Tuning an antibody to the small subunit of exodeoxyribonuclease 7

The target is the small subunit of exodeoxyribonuclease 7 from Porphyromonas. Its binding site is mostly helical, with adjoining loops, and mixes charged, polar and aliphatic side chains.

Target sequence: MATKNKTDNISKLSYDEALQEAEDILRRLENEKLPIDQVIAQSRRVASLIKHCKVKITEVSKEVDDILDDLQDDEDIRP

Starting antibody Fv: VH: EVQLVESGGGLVQPGGSLRLSCAASGFTSNDQGMHWVRQAPGKGLEWVAGIILDSGSTYYADSVKGRFTISADTSKNTAYLQMNSLRAEDTAVYYCAREGPGQLYSFAYWGQGTLVTVSS VL: DIQMTQSPSSLSASVGDRVTITCRASQFDETALTAWYQQKPGKAPKLLIYGASNLQSGVPSRFSGSGSGTDFTLTISSLQPEDFATYYCQQSSFSSSTFGQGTKVEIK

The predicted pose of the binder on its target:
């Protein structure tokens, strides 16, 4: 069974928080010389953060669609 | 050659504000983090806040979030800590620290510290 | 949040002794990096070890670091008079950093 520690806390991050962390990690990977095991660990975290961002975008898109559907129902006028 | 010099410490009443400065010299890049670490009299080290100079991203310990603001002016090689709503438990020597190249999250450079006393 | 617990809180030792200090994280974080610092009274901390086991430039080779996961160790192979100080471990990951409570090394 895979160990679940700090990666489980990603679900509590907002879109902006997750994106900021992912971008900062990537910048450091480009500019810092890290051991290979740390490069792998940091890269896994970035992938998880990006996945979380995609989930948040999907949730927002569905809410916007629901709002627009409600507006279209209110705007329906029979000729 | 490499130096960090803190200033701005002093005596302030509870609820008051202070602004600390950390002047850096001898550094050749802005891709490392700058941090504030404090130490209450007779106590251990406590990380307070950090800023990534390139991105401007800021991070705070829970104990100071909402009250303290870290910032930097890279054109002046200076980091700042704005401390508002000060409490007696904020009394400490405040160090600025900087990460070393290739030494992620490790503080290779430290200033001498500046004392902040919060007392009636 | 991760807590760092150092053991022992203090110790007495003689010049020439082997000294071992341990540090335990309350949770595993594969992205975290561990550092060790020495601090003498009235002075700023000095970095000794970074990335759990890498000796900082200018630090004597009698200092070594080891460990992984949640358990980390600083070893002084033969204690010298200038090594009487307080030692701190630090674990940092993205957006957070935590120091242990410190270990005071005193002359016996």
């Amino acid at each position: 069974m895979a160990t679940k520690n700090k990666t489980d806390n990603i679900s509590k991050l907002s879109y902006d928080e997750a994106l900021q962390e992912a971008e900062d990690i990537l910048r450091r990977l480009e500019n810092e010389k890290l051991p290979i095991d740390q490069v792998i660990a940091q890269s896994r975290r970035v992938a998880s953060l990006i996945k979380h961002c995609k989930v948040k975008i999907t949730e927002v898109s569905k809410e916007v669609d629901d709002i627009l559907d409600d507006l279209q129902d209110d705007e329906d006028i029979r000729p | 050659e490499v130096q960090l010099v803190e200033s701005g410490g002093g005596l302030v009443q509870p609820g008051g504000s202070l602004r600390l400065s950390c002047a850096a010299s001898g550094f050749t890049s802005n891709d490392q983090g700058m941090h504030w670490v404090r130490q209450a009299p007779g106590k251990g080290l406590e990380w307070v806040a950090g800023i990534i100079l390139d991105s401007g991203s800021t991070y705070y310990a829970d104990s100071v979030k909402g009250r303290f603001t870290i910032s930097a002016d890279t054109s002046k090689n200076t980091a700042y800590l704005q401390m508002n709503s000060l409490r007696a438990e904020d009394t400490a020597v405040y160090y600025c620290a900087r990460e070393g190249p290739g030494q992620l999250y490790s503080f290779a450079y430290w200033g001498q510290g500046t004392l902040v006393t919060v007392s009636s | 949040d991760i807590q760092m617990t150092q053991s022992p809180s203090s110790l007495s030792a003689s010049v020439g002794d082997r000294v071992t200090i341990t540090c335990r994280a309350s949770q595993f974080d594969e992205t975290a990096l561990t550092a060790w610092y020495q601090q003498k009274p009235g002075k700023a901390p000095k970095l000794l070890i970074y990335g759990a086991s890498n000796l900082q430039s200018g630090v004597p080779s009698r200092f070594s670091g080891s460990g992984s996961g949640t358990d980390f160790t600083l070893t002084i192979s033969s204690l010298q008079p200038e090594d009487f100080a307080t030692y701190y471990c630090q674990q940092s990951s993205f957006s957070s950093s935590t120091f242990g409570q410190g270990t005071k090394v005193e002359i016996k």

Antibody residues are marked HC (heavy chain) or LC (light chain) and numbered sequentially along each; unmarked residues are the target's. Every structure and binding outcome here comes from computation rather than experiment. Each mutant is made from the running best and compared with it.

The first swap is HC I52F, in CDR-H2, where isoleucine packs against the target's Asp24. It is predicted to render the binder neither more nor less potent. The ring rests on Arg28 instead, apparently trading one contact for another, and the starting design stays.

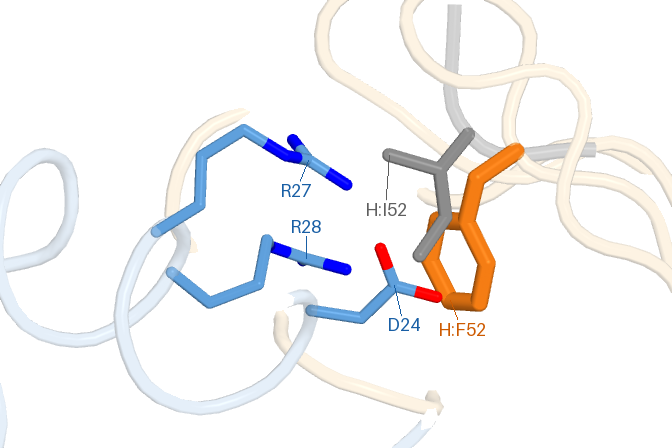
HC I52F near Asp24, Arg27 and Arg28, with the old side chain gray, the new one orange and target residues blue. Dashes in these pictures mark polar contacts in a single prediction; a bond that most other predictions lack is treated as absent in the text.

LC F94L changes a CDR-L3 ring lying against Glu21, Asp24 and Ile25. Compared with the running best, it produces tighter predicted binding and is carried forward. Leucine keeps all three partners, while hydrogen bonds appear from the HC Leu104 backbone to Gln38 and from LC Thr31 to Arg45. The smaller side chain may let both chains seat better.

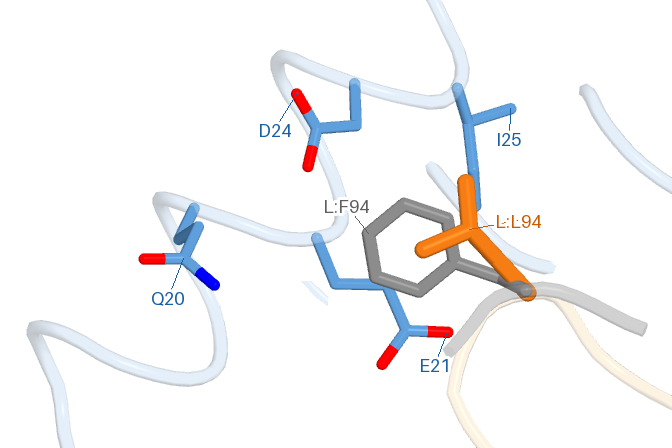
LC F94L with Gln20, Glu21, Asp24 and Ile25.

Next comes HC L104T with LC E30D/T31D. HC Leu104, in CDR-H3, packs against Arg28, Leu34 and Gln42. In CDR-L1, LC Glu30 grazes Ala41 and Arg44, and LC Thr31 hydrogen-bonds to Gln42 and Arg45. Think of this set as a large downgrade to predicted binding. No reliable pose emerges. Lost hydrophobic packing or disturbed hydrogen bonds could be responsible, but this mutant cannot separate them.

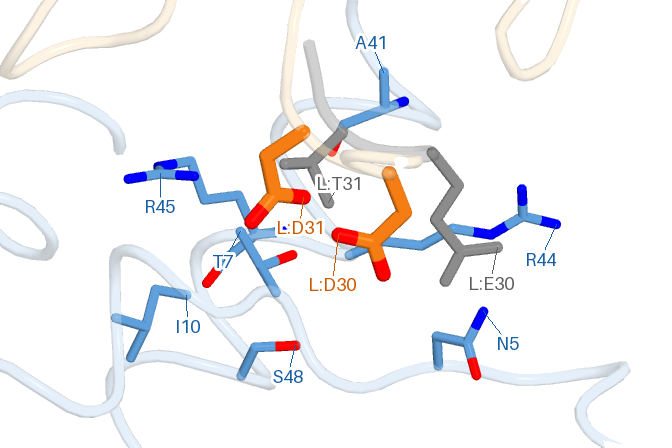
LC E30D/T31D overlaid on the earlier pose, near Ala41, Arg44 and Arg45.

HC S57N/Y59K/G102Y alters two CDR-H2 residues that both touch Gln20 and hydrogen-bond to Asp24, plus a CDR-H3 glycine skimming the Glu32 to Pro35 loop. So edited, the binder is expected to bind far less strongly. Its placement becomes uncertain. Losing one tyrosine and crowding the loop with another are both plausible causes.

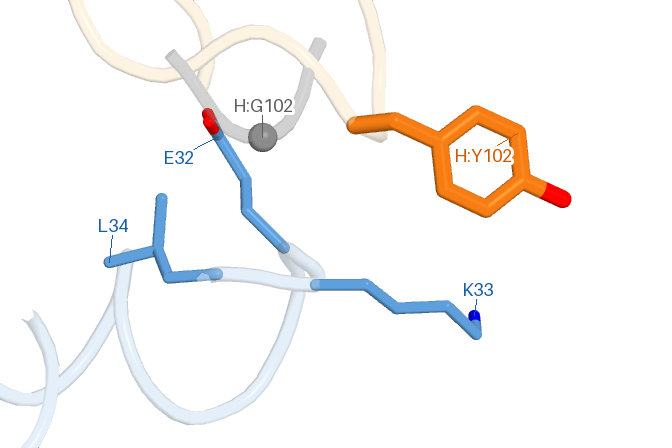
HC G102Y beside Glu32, Lys33 and Leu34.

HC S57D alone replaces the serine that packs on Gln20 and hydrogen-bonds to Asp24. The swap renders the binder far less potent in the prediction, with no dependable pose. Aspartate probably fails because it exchanges a hydrogen-bond donor for a negative charge facing another carboxylate.

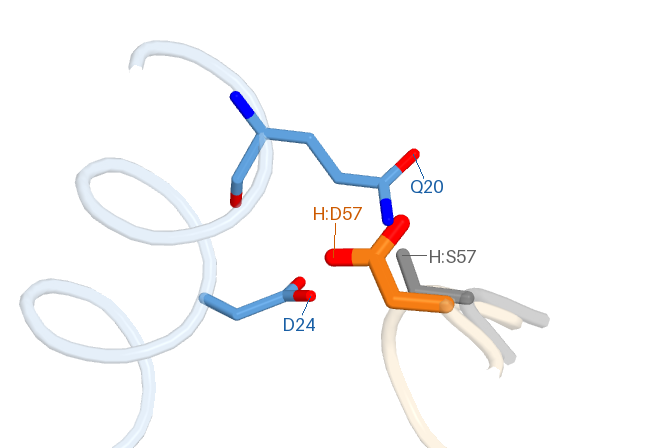
HC S57D overlaid on the earlier pose, with Gln20 and Asp24.

The next mutant combines HC G102A/Q103D with LC S95D. The two CDR-H3 residues brush Leu34 and Gln38, while LC Ser95, in CDR-L3, hydrogen-bonds to Glu21. Against the running best, the combination produces much looser predicted binding. No convincing complex forms in the model. Repulsion between LC Asp95 and Glu21 is a reasonable suspect, though it is not tested alone.

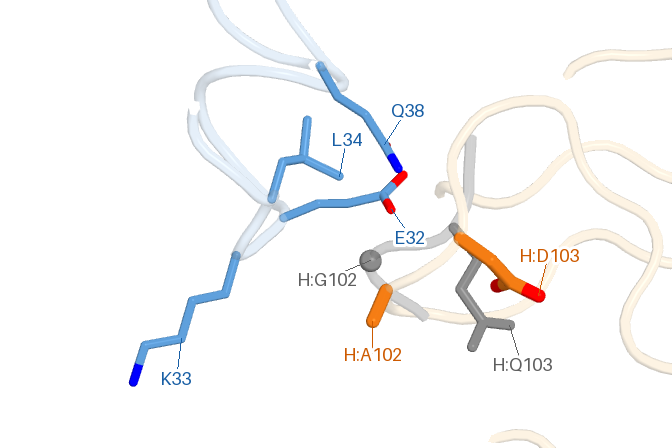
HC G102A/Q103D overlaid on the earlier pose, near Glu32, Lys33, Leu34 and Gln38.

HC D31Y lies in CDR-H1, where aspartate touches Asn31 and bonds to Arg28 through its backbone. Think of it as a neutral swap for predicted binding. Tyrosine keeps both contacts and reaches Glu32, and HC Asp54 gains a salt bridge to Arg27, but HC Tyr59 loses its bond to Gln20. The changes seem to cancel, and the swap is not kept.

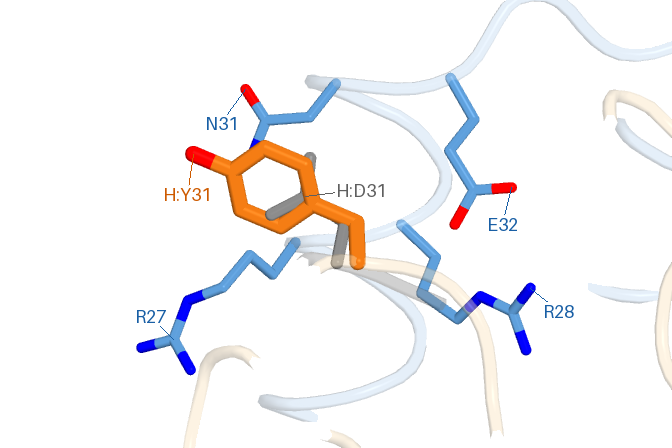
HC D31Y with Arg27, Arg28, Asn31 and Glu32.

HC L104V shortens the leucine that packs on Arg28, Leu34 and Gln42 and makes a backbone bond to Gln38. With this swap, the binder is expected to bind about as strongly. Valine retains only Arg28 and Leu34, and the pose shifts. New contacts, including HC Thr58 with Gln20 and HC Tyr105 with Arg28, may offset the losses. Leucine stays.

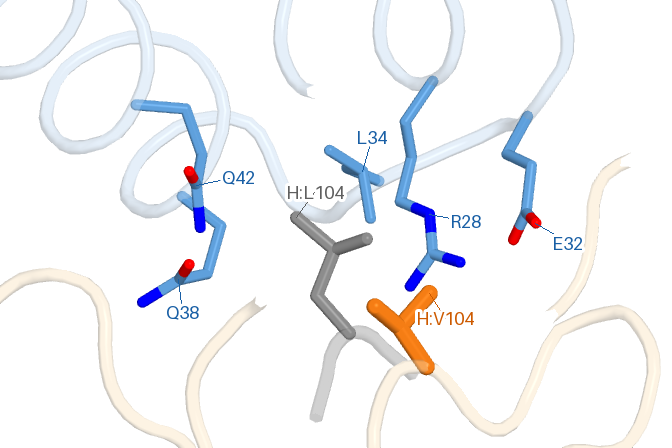
HC L104V among Arg28, Glu32, Leu34, Gln38 and Gln42.

HC Y59G removes the side chain that hydrogen-bonds to Gln20 and Asp24. This is predicted to render the binder less potent. Glycine makes no lasting contact, and backbone bonds from HC Asp31 to Arg28 and HC Leu104 to Gln38 also disappear. The tyrosine likely steadies the heavy chain beyond its own immediate partners.

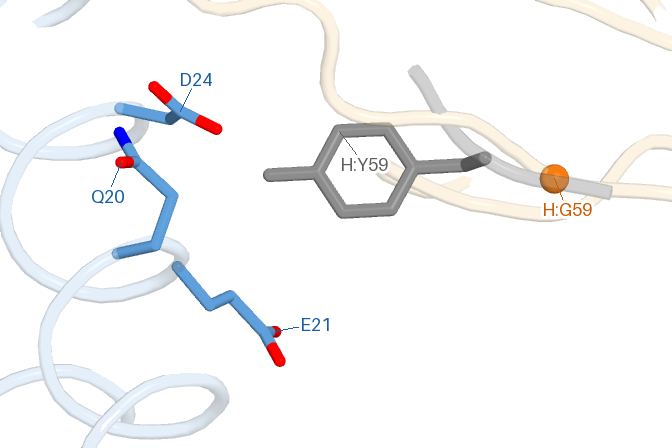
HC Y59G with Gln20, Glu21 and Asp24.

HC S57L returns to the serine beside Gln20 and Asp24. Relative to the running best, it produces far looser computed binding, and no pose can be trusted. Leucine is bulkier and cannot donate a side-chain hydrogen bond. Together with the aspartate result, this suggests that Asp24 needs a compact, uncharged donor here.

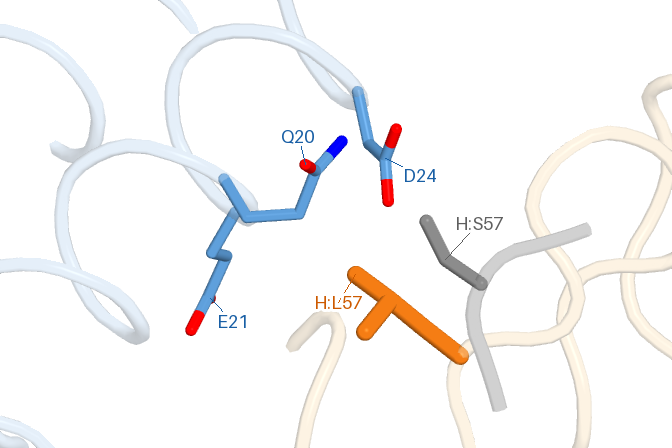
HC S57L with Gln20, Glu21 and Asp24.

HC D54E lengthens a CDR-H2 acid that only grazes Arg27. Think of it as making no real difference to predicted binding. Glutamate brushes Arg27 and Asn31, so the extra reach apparently buys no firm interaction, and the running best is unchanged.

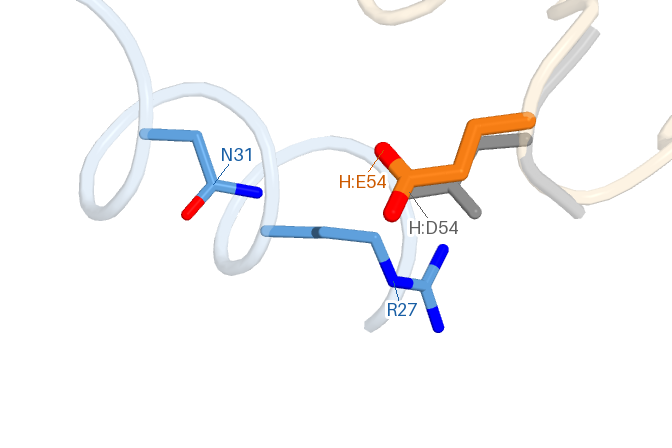
HC D54E near Arg27 and Asn31.

LC E30D, now on its own, shortens the acid lightly touching Ala41 and Arg44. If the binder carries this swap, it is predicted to bind more strongly, and the mutant becomes the running best. The contacts do not explain the gain: aspartate touches the same residues just as lightly, and HC Asp31 loses its bond to Arg28. The earlier failure of the triple containing this swap therefore probably involved HC L104T, LC T31D or the combination.

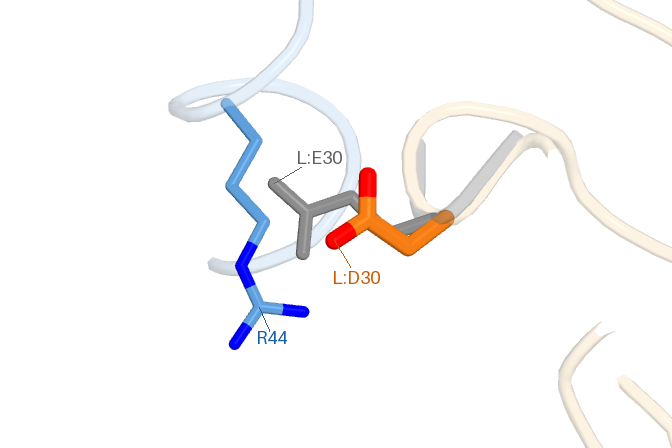
LC E30D near Arg44, with the old binder overlaid on the new pose.

LC T31I/Y50D/S93D changes the threonine bonded to Gln42 and Arg45, a framework tyrosine grazing Gln38, and a CDR-L3 serine resting on Arg45. The set renders the binder much less potent by prediction, leaving no credible pose. Isoleucine lacks threonine's hydroxyl, which may matter, although the two new acids could equally be at fault. Adding negative charge near arginines evidently guarantees nothing.

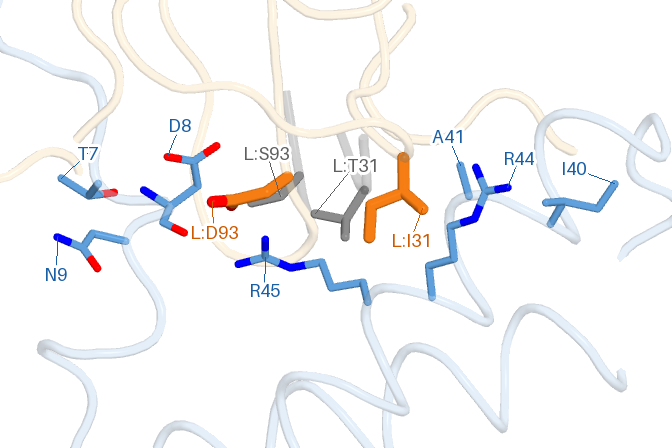
LC T31I/S93D overlaid on the earlier pose, near Ala41, Arg44 and Arg45.

HC D54K/S57N is then paired with LC L94Q. HC Asp54 skims Arg27 and Asn31, HC Ser57 contacts Gln20 and Asp24, and LC Leu94 lies against Glu21, Asp24 and Ile25. Compared with the running best, these swaps produce tighter predicted binding, and all three are carried forward. HC Lys54 packs on Arg27 despite their like charges. HC Asn57 keeps the hydrogen bond to Asp24 and adds packing there, while LC Gln94 retains leucine's partners and gains a hydrogen bond to Arg28. HC Ile52 now packs on Asp24 and Arg28, and HC Asp31 regains its backbone bond. Uncharged amides plausibly suit this highly charged helix, but no single swap can be credited.

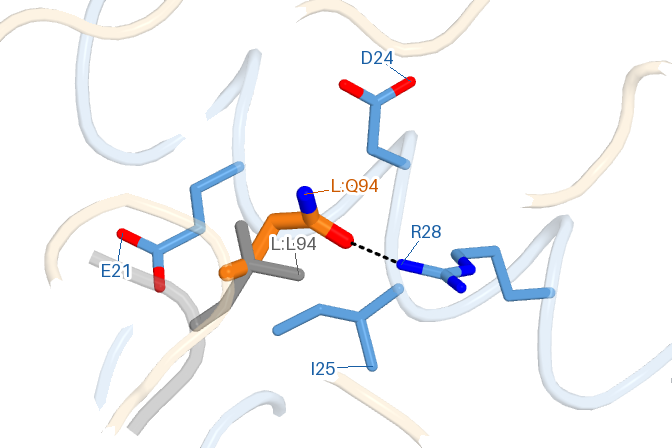
LC L94Q with Glu21, Asp24, Ile25 and Arg28.

HC I52F is tried again in this background, where isoleucine touches both Asp24 and Arg28. Think of it once more as neutral for predicted binding. Phenylalanine adds Arg27, but backbone bonds from HC Asp31 to Arg28 and HC Gly102 to Gln38 are lost. The extra packing seems to come at a matching cost, so isoleucine stays.

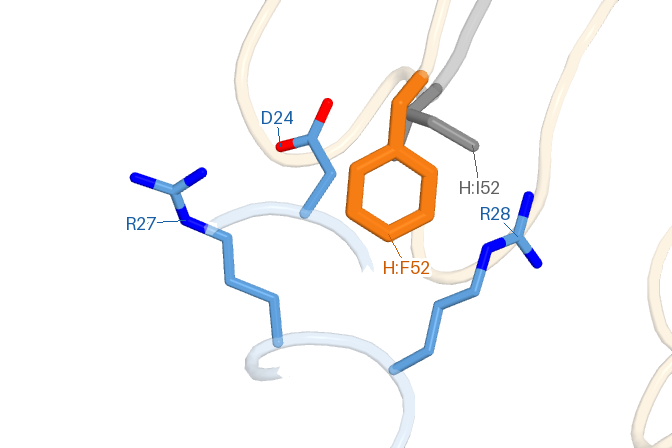
HC I52F with Asp24, Arg27 and Arg28.

HC L104I reshapes the leucine now packed against Arg28, Leu34, Gln38 and Gln42. With this swap, the binder is expected to bind less strongly, so it is dropped. Isoleucine keeps the backbone bond to Gln38 but no longer packs there, and LC Thr31 loses its bond to Gln42. Valine was tolerated in an earlier background with a shifted pose, so branching near the backbone is unlikely to be the whole reason; leucine may simply fit the present pose better.

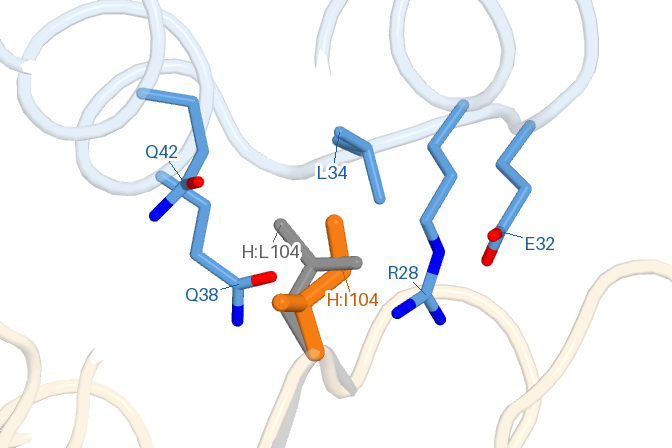
HC L104I among Arg28, Glu32, Leu34, Gln38 and Gln42.

The overall best design carries HC D54K/S57N and LC E30D/F94Q, the last reached by way of leucine. Its predicted binding is far better than that of the start, although the modelled interface is only moderately certain.

Final sequence: VH: EVQLVESGGGLVQPGGSLRLSCAASGFTSNDQGMHWVRQAPGKGLEWVAGIILKSGNTYYADSVKGRFTISADTSKNTAYLQMNSLRAEDTAVYYCAREGPGQLYSFAYWGQGTLVTVSS VL: DIQMTQSPSSLSASVGDRVTITCRASQFDDTALTAWYQQKPGKAPKLLIYGASNLQSGVPSRFSGSGSGTDFTLTISSLQPEDFATYYCQQSSQSSSTFGQGTKVEIK

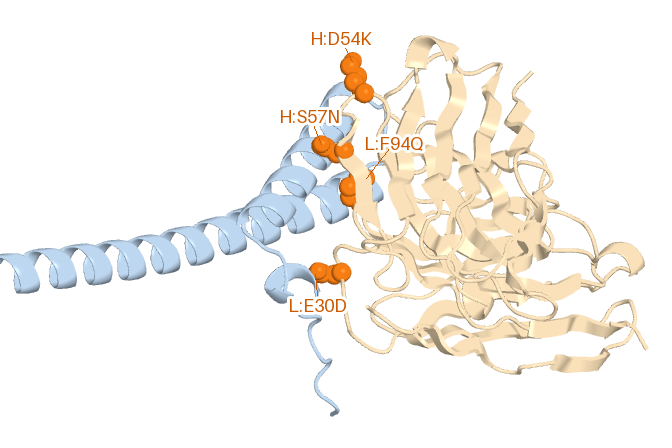
The final complex, with the target pale blue, the binder pale orange and side chains that differ from the start as orange spheres.

On this target, the predictions favor uncharged hydrogen-bond donors around Gln20, Glu21 and Asp24: serine or asparagine at HC 57, tyrosine at HC 59, and the retained serines at HC 55 and LC 95. At LC 94 they prefer leucine to phenylalanine, and glutamine, as part of the best combination, also reaches Arg28. That arginine is central to the modelled interface, forming a salt bridge with HC Glu99 and packing against HC Ile52 and HC Leu104. Leucine is the best-supported choice at HC 104, bridging Arg28, Leu34, Gln38 and Gln42. Toward Arg44 and Arg45, the predictions favor aspartate at LC 30 and keeping the hydrogen-bonding LC Thr31.

They argue against an acid or a bulky hydrophobe at HC 57, against removing the HC Tyr59 side chain, and against isoleucine at HC 104. Aromatics at HC 31 and HC 52 bring no predicted gain. Every mutant that alters LC Thr31 or HC Gly102 fares badly, but always alongside other swaps, so those positions call for caution without being shown to be essential.